Picture the face of the target that the binder covers. A loop at its very start carries an arginine. Beside it run strands studded with acidic side chains, with a greasy patch among them, and next to those lies a helix whose end is rich in lysine and arginine. So charge is plentiful here, but its sign changes from one spot to the next. The target is a DUF2442 domain-containing protein from Aggregatilinea, and the sequence shown may be only one domain of it. The binder is a nanobody, a single antibody domain that makes contact through three loops, CDR1 to CDR3, and through part of its framework. Everything here, structures and changes in binding alike, is what a computational model predicts, not something anyone has observed.

Here is the target: MIGRIKKRDEPVAVDLSNGRVAITLRDGRIVSMPISFFTWLDKATPEQQANFEIYPDEIFWPDLEDGIDMYAFITGTWAKKRNVSEVG

And here is the starting binder: QVQLVESGGGLVRPGGSLRLSCAASGSLSDIYRMGWYRQAPGKQRELVARIFSDGDTFYADSVKGRFTISRDNAKNAVYLQMNSLKPEDTAVYYCNAIEGIGFYGRYWGQGTQVTVSS

A model of the two together, with the target as the first chain:
């Protein structure tokens, strides 16, 4: 079940404006989610939020020691956090 | 539940080699990927190398051709062979593991110091 993204899906830019995480992909698509889905990022300071590294398969925030996996972000599989209340 | 313990760091001269090891305790049968990050004095933590459950790898440009990551699933371990070390490689090296798809669990070791100095 673990997938890999294609070259065209690699991130090239990140925008955290307006309460969203918007990631621009190599082929020009923009995928956006509310920042509230990433609680660890949402509660960080603006300086911490701006301090990220773009890797082919991940956006990593060094100050927060956490990141967004691109396969999960694009496919929506990270939505398992939404299912935490169902499992308990 | 999962604990990562790094070893193999130390002081080495430029051009030397070190082999870092990271052993995981607990059950890691569903670890999606493992890797190494590093943090040099005055710099932010950065990805060095990554190995996925399918054996595919990624290396930072600054270490390509010099470092090799490998994984031993039977031992729940990941290794970083570091050759042709440079002073710029001086850093604390952190083992990292991602459990499951989509960052369901991200684990860090406490780090091992690598110092490359004449």
């Amino acid at each position: 079940m673990i997938g890999r993204i294609k070259k065209r899906d690699e991130p090239v830019a990140v925008d955290l404006s307006n309460g969203r995480v918007a990631i621009t992909l190599r082929d020009g698509r923009i995928v956006s989610m509310p920042i509230s889905f990433f609680t660890w990022l949402d509660k960080a300071t603006p300086e911490q939020q701006a301090n990220f590294e773009i890797y082919p398969d991940e956006i990593f925030w060094p100050d927060l020691e956490d990141g967004i996996d691109m396969y999960a972000f694009i496919t929506g599989t990270w939505a398992k956090k939404r299912n935490v209340s169902e499992v308990g | 539940q999962v604990q990562l313990v790094e070893s193999g760091g130390g002081l080495v001269r430029p051009g030397g080699s070190l082999r870092l090891s990271c052993a995981a305790s607990g059950s890691l049968s569903d670890i999606y990927r493992m890797g190494w990050y590093r943090q040099a004095p005055g710099k932010q933590r950065e990805l060095v190398a990554r190995i996925f459950s399918d054996g595919d790898t990624f290396y930072a440009d600054s270490v390509k051709g010099r470092f090799t990551i490998s994984r031993d699933n039977a031992k729940n371990a990941v290794y970083l062979q570091m050759n042709s070390l440079k002073p710029e490689d001086t850093a604390v090296y952190y083992c990292n593991a991602i459990e499951g798809i989509g960052f369901y669990g991200r684990y860090w070791g406490q780090g091992t110091q690598v110092t490359v100095s004449s």

Residues are numbered sequentially along each chain as shown. In the starting design, binder Arg33, Arg50 and Arg106 form salt bridges with target acids: Asp57, Glu58, Asp66 and Asp69. Binder Asp56 pairs with target Arg4, and Phe52 lies against that same arginine. Framework residues Tyr37, Arg45, Leu47 and Trp108 cover target Tyr55, Phe60 and Glu65. Now, what happens when we change things?

Let us begin in CDR3. Would the binder bind better or worse with phenylalanine in place of Tyr104? Neither; the prediction is about the same, so the starting design remains the best design so far. Tyr104 has no steady contact with the target, while Phe104 rests on target Lys81. The two side chains differ by one hydroxyl, and the target was not using it, which probably explains the small effect.

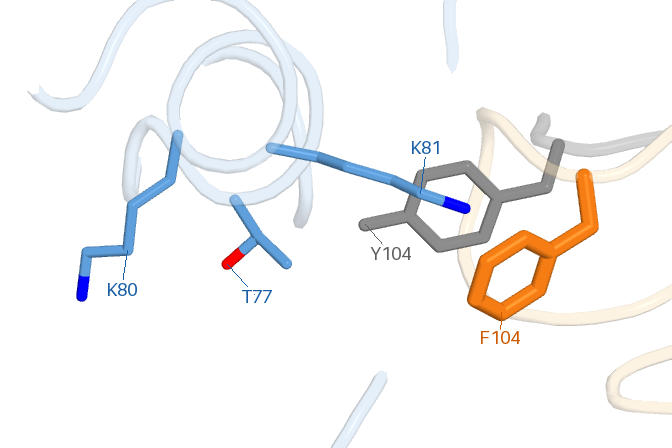
Phenylalanine (orange) in place of Tyr104 (gray), near target residues Thr77, Lys80 and Lys81 (blue). Only one of the repeated predictions is pictured each time, with dashes for its possible hydrogen bonds; the discussion ignores those that don't recur across predictions.

Two positions along is Arg106, which forms salt bridges with target Glu58 and Asp66 and packs against Asp66. If we introduce valine in place of Arg106, should we expect the binder to improve? No, a decline is expected, and the starting design stays. The model cannot place Val106 reliably, so its new contacts are unknown. The likely reason is simple: valine has no charge to offer two acids.

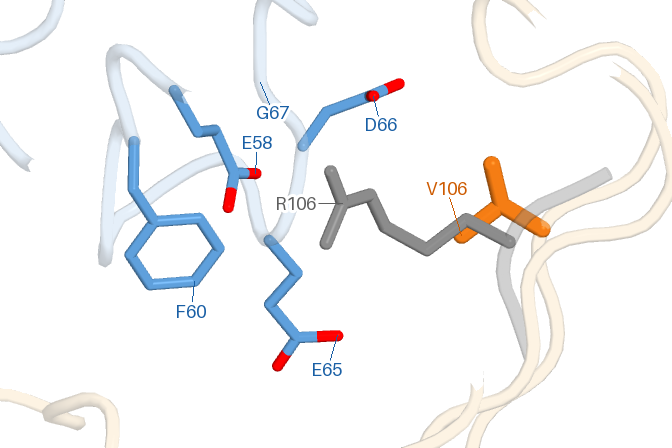
Valine in place of Arg106, near target residues Glu58, Phe60, Glu65, Asp66 and Gly67.

True or false: the variant with glutamate in place of Arg106 would outperform the best design so far? False; it is predicted to underperform, and by a wide margin. Again the new side chain has no trustworthy placement. But the same two target acids that held the arginine would now face a negative charge, and repulsion is a reasonable inference.

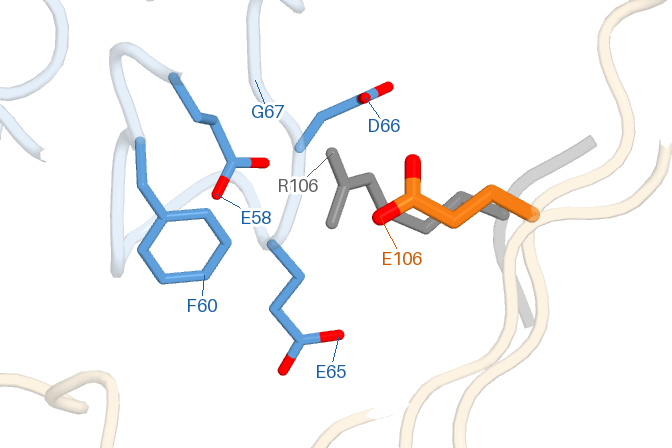
Glutamate in place of Arg106, laid onto the earlier design's pose, near target residues Glu58, Phe60, Glu65, Asp66 and Gly67.

Would the binder bind better or worse with two substitutions at once, leucine in place of Arg33 and threonine in place of Arg106? Far worse, the model predicts, so neither is kept. Arg33, in CDR1, had salt bridges with target Asp57, Glu58 and Asp69; Arg106 had its own with Glu58 and Asp66. Neither replacement carries a charge, so both sets are probably lost. The new side chains are not reliably placed, and this step cannot divide the damage between them.

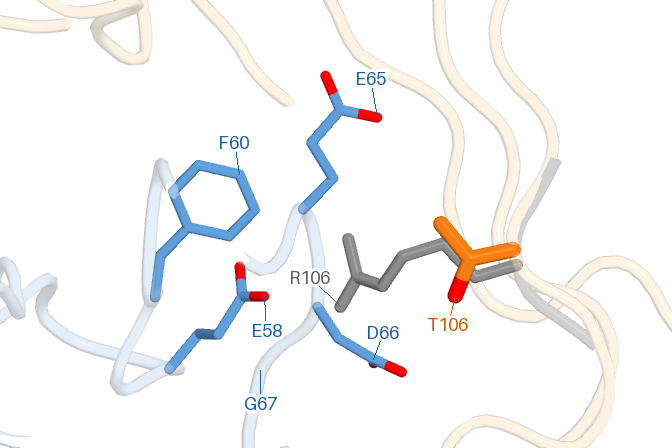
Threonine in place of Arg106, near target residues Glu58, Phe60, Glu65, Asp66 and Gly67.

Next to Arg33 is Tyr32, whose side chain packs on target Ile2 and hydrogen-bonds to the backbone of Gly3. If we introduce aspartate in place of Tyr32, should we expect improvement? Yes, improvement is expected, and Asp32 is carried forward in the new best design so far. Yet Asp32 itself makes no steady contact. The gains appear elsewhere: binder Glu99 forms a salt bridge with target Arg82, and Tyr104 packs on Asp69. Those may compensate, but the contacts at position 32 do not explain the result.

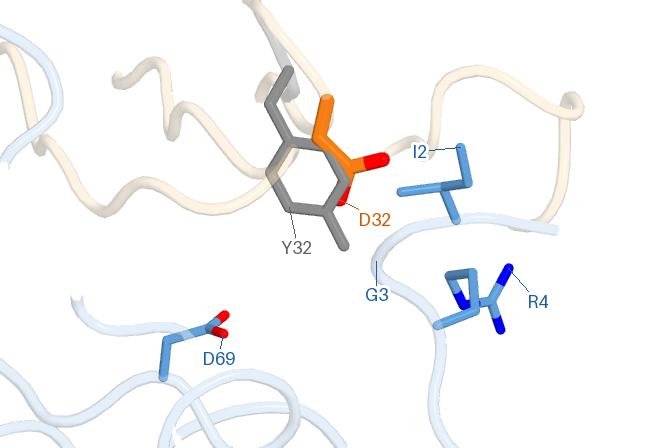
Aspartate in place of Tyr32, near target residues Ile2, Gly3, Arg4 and Asp69.

True or false: a variant with tyrosine in place of Arg33, serine in place of Phe52 and aspartate in place of Glu99 would outperform the best design so far? False; it is predicted to bind worse, and none of the three is kept. Tyr33 hydrogen-bonds to target Arg4 and Asp69, but the salt bridges to Asp57 and Asp69 are gone. Ser52 hardly reaches Arg4, where Phe52 had covered both Arg4 and Asp57. Asp99 loses the partnership with Arg82. The binder also shifts on the target, so no single substitution can take the blame.

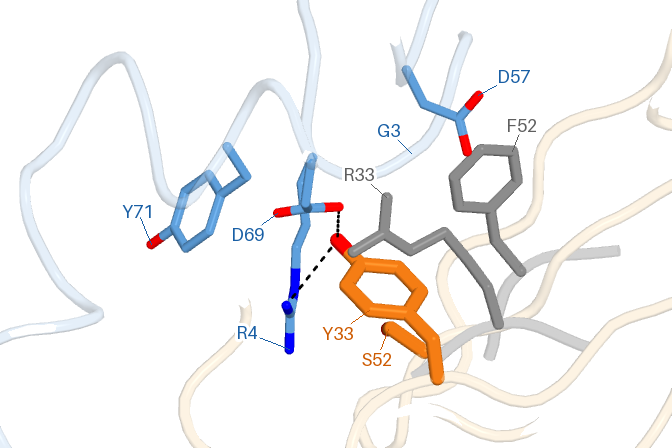
Tyrosine in place of Arg33 and serine in place of Phe52, near target residues Gly3, Arg4, Asp57, Asp69 and Tyr71.

Would the binder bind better or worse with aspartate in place of Gly100, a CDR3 residue without steady target contact? Worse, apparently, by the model's reckoning, so the glycine stays. Asp100 only grazes target Met1. Meanwhile Ile101 lets go of target Ile2, and Tyr104 lets go of Asp69. Perhaps a bulkier, charged residue disturbs its neighbors in the loop.

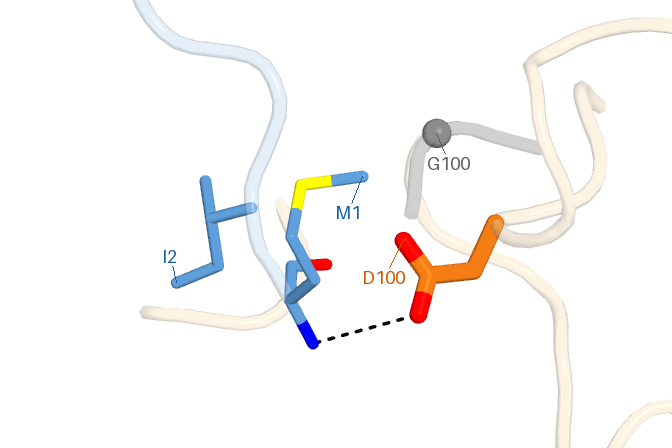
Aspartate in place of Gly100, near target residues Met1 and Ile2.

If we introduce leucine in place of Tyr104 together with glutamine in place of Tyr107, should we expect the binder to improve? No, expect a decline, say the predictions; both tyrosines stay. Tyr104 had packed on target Asp69 and hydrogen-bonded to the backbone of Gly67; Leu104 turns to Ala79 instead. Tyr107 had a hydrogen bond to Arg82, and Gln107 finds no steady partner. Arg106 also loses its salt bridge with Asp66. Two polar contacts disappear together, and which matters more is not shown.

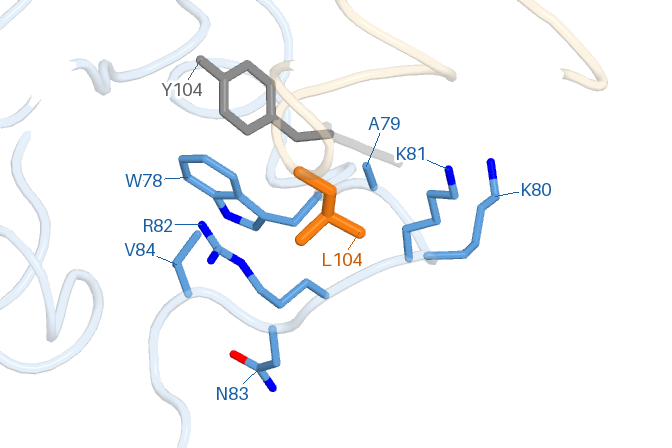
Leucine in place of Tyr104, near target residues from Trp78 to Val84.

So take Tyr107 by itself. True or false: the variant with glycine in place of Tyr107 would outperform the best design so far? False; it is predicted to underperform, and Tyr107 remains. Glycine has no side chain to replace the hydrogen bond to target Arg82. The binder shifts as well, losing the contacts of Glu99 with Arg82, Tyr104 with Asp69, and Arg106 with Asp66. The missing side chain is the probable origin, though the shift blurs the picture.

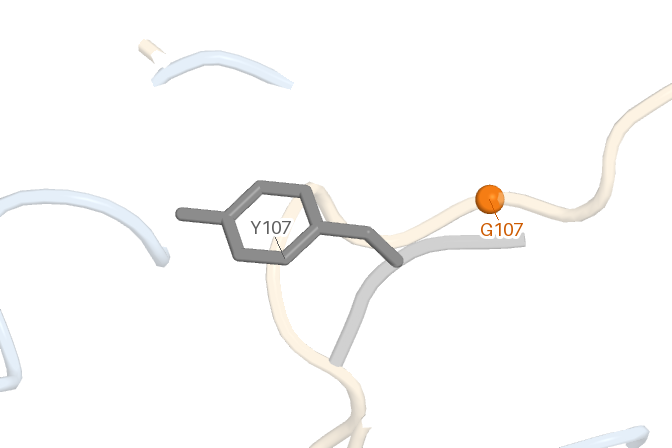
Glycine in place of Tyr107, with the old binder laid onto the new pose and no target residue close enough to be drawn.

Would the binder bind better or worse with valine in place of Asp32, glutamine in place of Phe52 and arginine in place of Tyr104? Worse, according to the model, and all three are dropped. Val32 does pack on target Ile2. But Gln52 makes only marginal contact where Phe52 had packed on Arg4 and Asp57, and Arg104 gives up Gly67 and Asp69 for a faint touch on Thr39. Arg50 also loses its salt bridge with Glu58. The three changes cannot be separated.

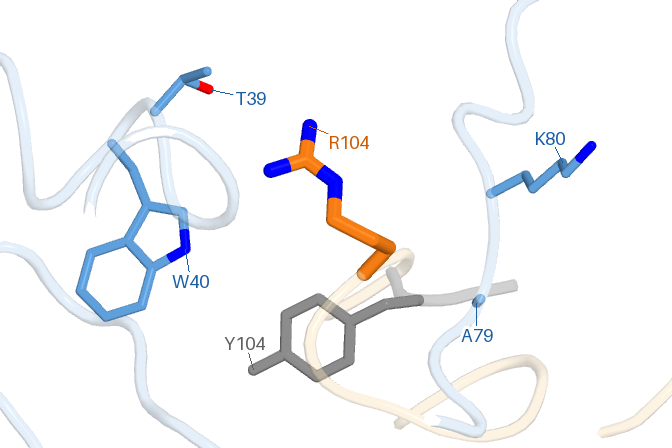
Arginine in place of Tyr104, with the old binder laid onto the new pose, near target residues Thr39, Trp40, Ala79 and Lys80.

Return to Arg33, with its salt bridges to target Asp57 and Asp69. If we introduce aspartate in place of Arg33, should we expect improvement? No, expect a decline, and a large one in the prediction; Arg33 stays. Asp33 cannot be placed reliably. Still, a negative charge offered to two negative partners probably repels them.

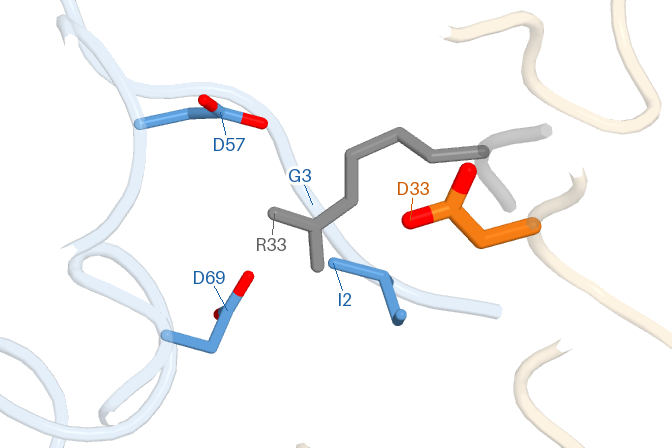
Aspartate in place of Arg33, near target residues Ile2, Gly3, Asp57 and Asp69.

True or false: a variant with leucine in place of Arg50 and glutamate in place of Arg106 would outperform the best design so far? False; it is predicted to fall far short, and both arginines stay. Arg50, in CDR2, had salt bridges with target Asp57 and Glu58, and Arg106 with Glu58 and Asp66. One charge is removed and the other reversed, which likely costs both sets of bridges. Glutamate at 106 was already predicted to be very harmful alone, so leucine's share is unclear.

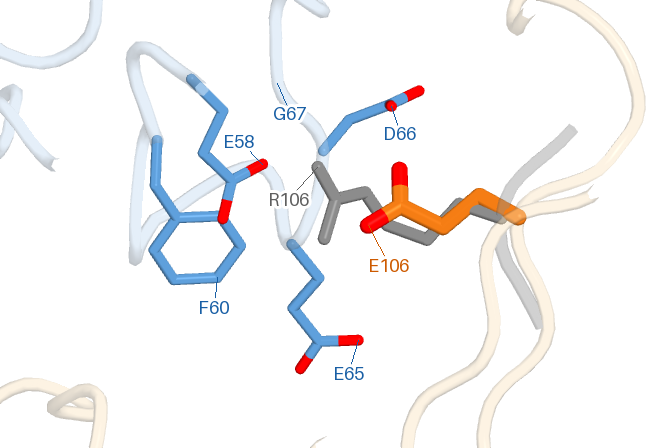
Glutamate in place of Arg106, laid onto the earlier design's pose, near target residues Glu58, Phe60, Glu65, Asp66 and Gly67.

Would the binder bind better or worse with methionine in place of Arg33, a long side chain but an uncharged one? Far worse, the model expects, so the arginine is kept. Met33 makes no steady contact, and the salt bridges to target Asp57 and Asp69 go. The binder shifts, and Asp54 and Asp56 lose hold of Arg4. Length without charge seems not to be enough here.

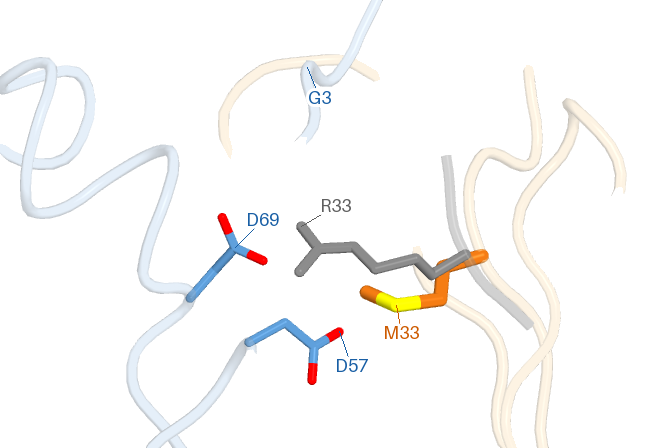
Methionine in place of Arg33, near target residues Gly3, Asp57 and Asp69.

If we introduce asparagine in place of Arg50, should we expect the binder to improve? No, a decline is expected, and Arg50 stays. Asn50 keeps a hydrogen bond to target Asp57 but has no charge for a salt bridge with Asp57 or Glu58. Arg33 picks up Glu58, while Asp54 loses Arg4 and Tyr104 loses Asp69. A polar but neutral side chain is probably only a partial substitute.

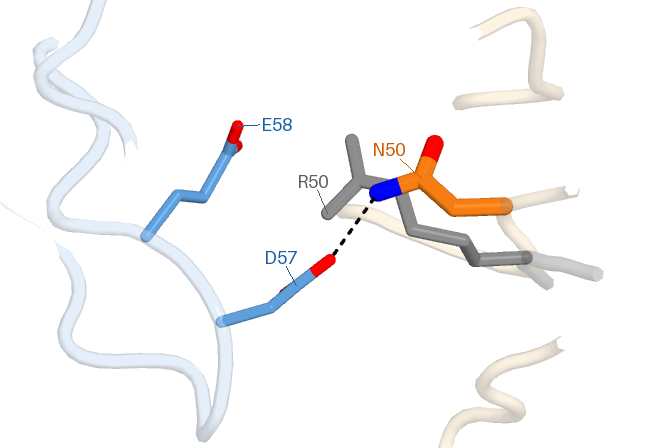
Asparagine in place of Arg50, near target residues Asp57 and Glu58.

True or false: a variant with valine in place of Gly102, tyrosine in place of Phe103 and valine in place of Arg106 would outperform the best design so far? False; it is predicted to be far worse, and none is kept. Val102 loses a backbone hydrogen bond with target Ala79. Tyr103 packs on Lys80 and Arg82, where Phe103 had covered Ala79, Lys80 and Lys81. Val106 gives up the salt bridges to Glu58 and Asp66, a probable contributor, since that change was predicted to hurt alone. The other two remain unjudged.

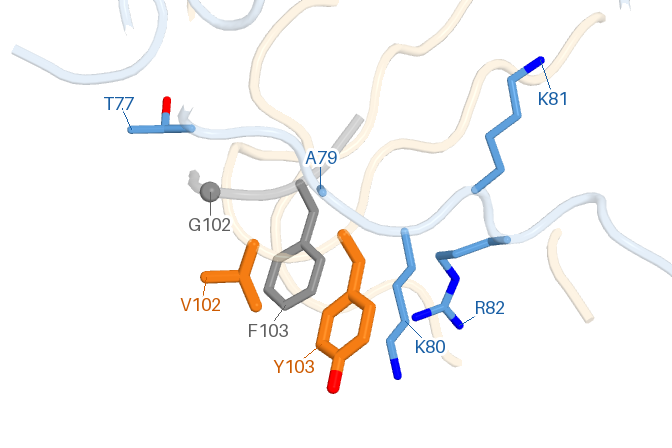
Valine in place of Gly102 and tyrosine in place of Phe103, near target residues Thr77, Ala79, Lys80, Lys81 and Arg82.

One of them can be tested alone. Would the binder bind better or worse with only tyrosine in place of Phe103? Better, the model predicts, and Tyr103 joins Asp32 in the best design so far. The contacts do not tell us why. Tyr103 packs on target Ala79 alone, Ile101 leaves Ile2, and Trp108 loses its hydrogen bond to the backbone of Glu65. On paper that is a loss.

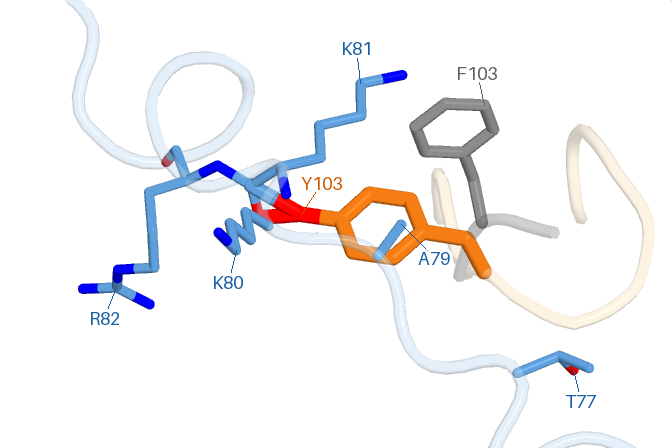
Tyrosine in place of Phe103, near target residues Thr77, Ala79, Lys80, Lys81 and Arg82.

If we introduce tyrosine in place of Asp32, restoring the original residue, along with lysine in place of Arg33, should we expect improvement? Yes, improvement is expected, and both are carried forward beside Tyr103. Asp32 gives up a salt bridge with target Arg4, but Tyr32 hydrogen-bonds to Asp69 and the backbone of Gly3 and packs on both residues. Lys33 keeps the salt bridges to Asp57 and Asp69, as its positive charge would suggest. The credit belongs to the pair.

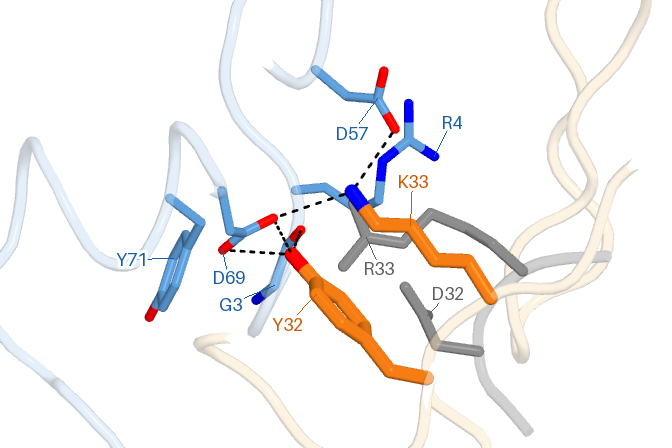
Tyrosine in place of Asp32 and lysine in place of Arg33, near target residues Gly3, Arg4, Asp57, Asp69 and Tyr71.

True or false: a variant with glutamate in place of Arg50, glutamate in place of Phe52 and tyrosine in place of Gly102 would outperform the best design so far? False; the prediction is far worse, and all three are dropped. Glu50 now sits near target Asp57 and Glu58, and Glu52 near Asp57: like charges side by side, a likely source of repulsion. Tyr102 gains only faint contacts, and Tyr103 loses Glu58, Gly67 and Asp69. The individual costs are not separated.

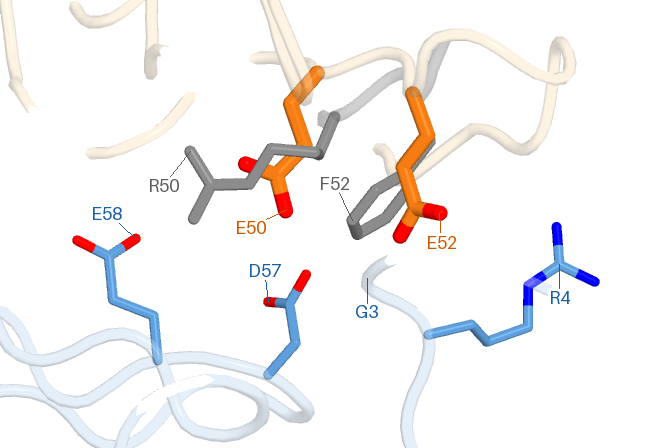
Glutamate in place of Arg50 and of Phe52, near target residues Gly3, Arg4, Asp57 and Glu58.

Would the binder bind better or worse with tryptophan in place of Phe52, tryptophan in place of Asp54 and arginine in place of Tyr104? Better, by prediction, and all three are carried forward. Trp52 packs on target Asp57 but no longer on Arg4. Trp54 trades a salt bridge with Arg4 for packing on Met1, Gly3 and Arg4, so its broad aromatic surface may help. Arg104 keeps only Lys81, and Arg106 loses its salt bridge with Asp66. Ile101 regains Ile2. We cannot say which substitution earns the gain.

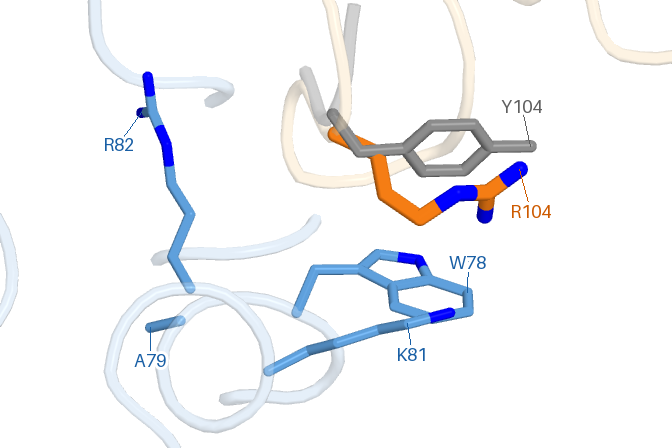
Arginine in place of Tyr104, near target residues Trp78, Ala79, Lys81 and Arg82.

That last variant is the overall best, predicted to bind far better than the starting design. It differs from the start by Lys33, Trp52, Trp54, Tyr103 and Arg104; position 32 is tyrosine again, as it was at the outset.

The final binder: QVQLVESGGGLVRPGGSLRLSCAASGSLSDIYKMGWYRQAPGKQRELVARIWSWGDTFYADSVKGRFTISRDNAKNAVYLQMNSLKPEDTAVYYCNAIEGIGYRGRYWGQGTQVTVSS

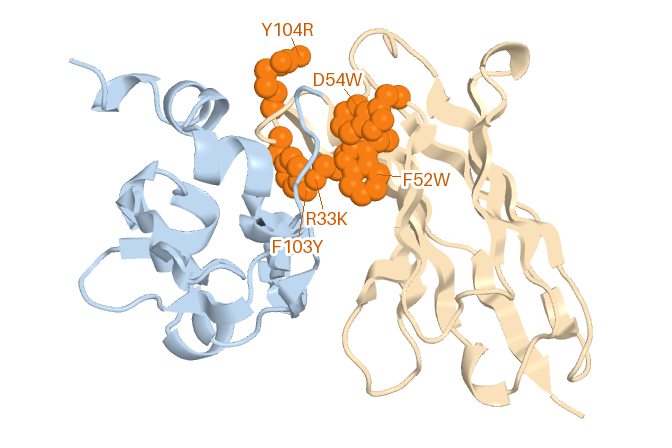
The whole final complex, with the target in pale blue, the binder in pale orange and the side chains that differ from the start as orange spheres.

What, then, does this target want from a binder? Above all, the predictions favor positive charge facing its acids, at binder positions 33, 50 and 106. Arginine serves at all three, and lysine appears in the improved designs at 33. Every neutral or negative replacement there comes with a predicted decline, whether alone or in company. Avoid glutamate or aspartate in this region most of all: aspartate at 33 and glutamate at 106 are each predicted to be very harmful alone.

Around target Met1, Gly3 and Arg4, the predictions lean toward broad aromatic side chains at 52 and 54. Serine, glutamine and glutamate at 52 all appear in declining variants, and tryptophan in an improving one, but always with other changes, so hold that lesson loosely. Position 32 depends on its surroundings: aspartate is favored over tyrosine early on, yet tyrosine returns in a better design alongside Lys33.

In CDR3, tyrosine at 103 is favored over phenylalanine when tested alone, for reasons the contacts leave open. Keep Tyr107 and Gly100, since the single replacements tried are predicted to hurt. Gly102 is best left alone too, though its replacements were tried only in company. Position 104 tolerates phenylalanine, while arginine appears in both a losing and a winning combination. The framework contacts to Tyr55, Phe60 and Glu65 were never altered, so their importance is plausible but untested.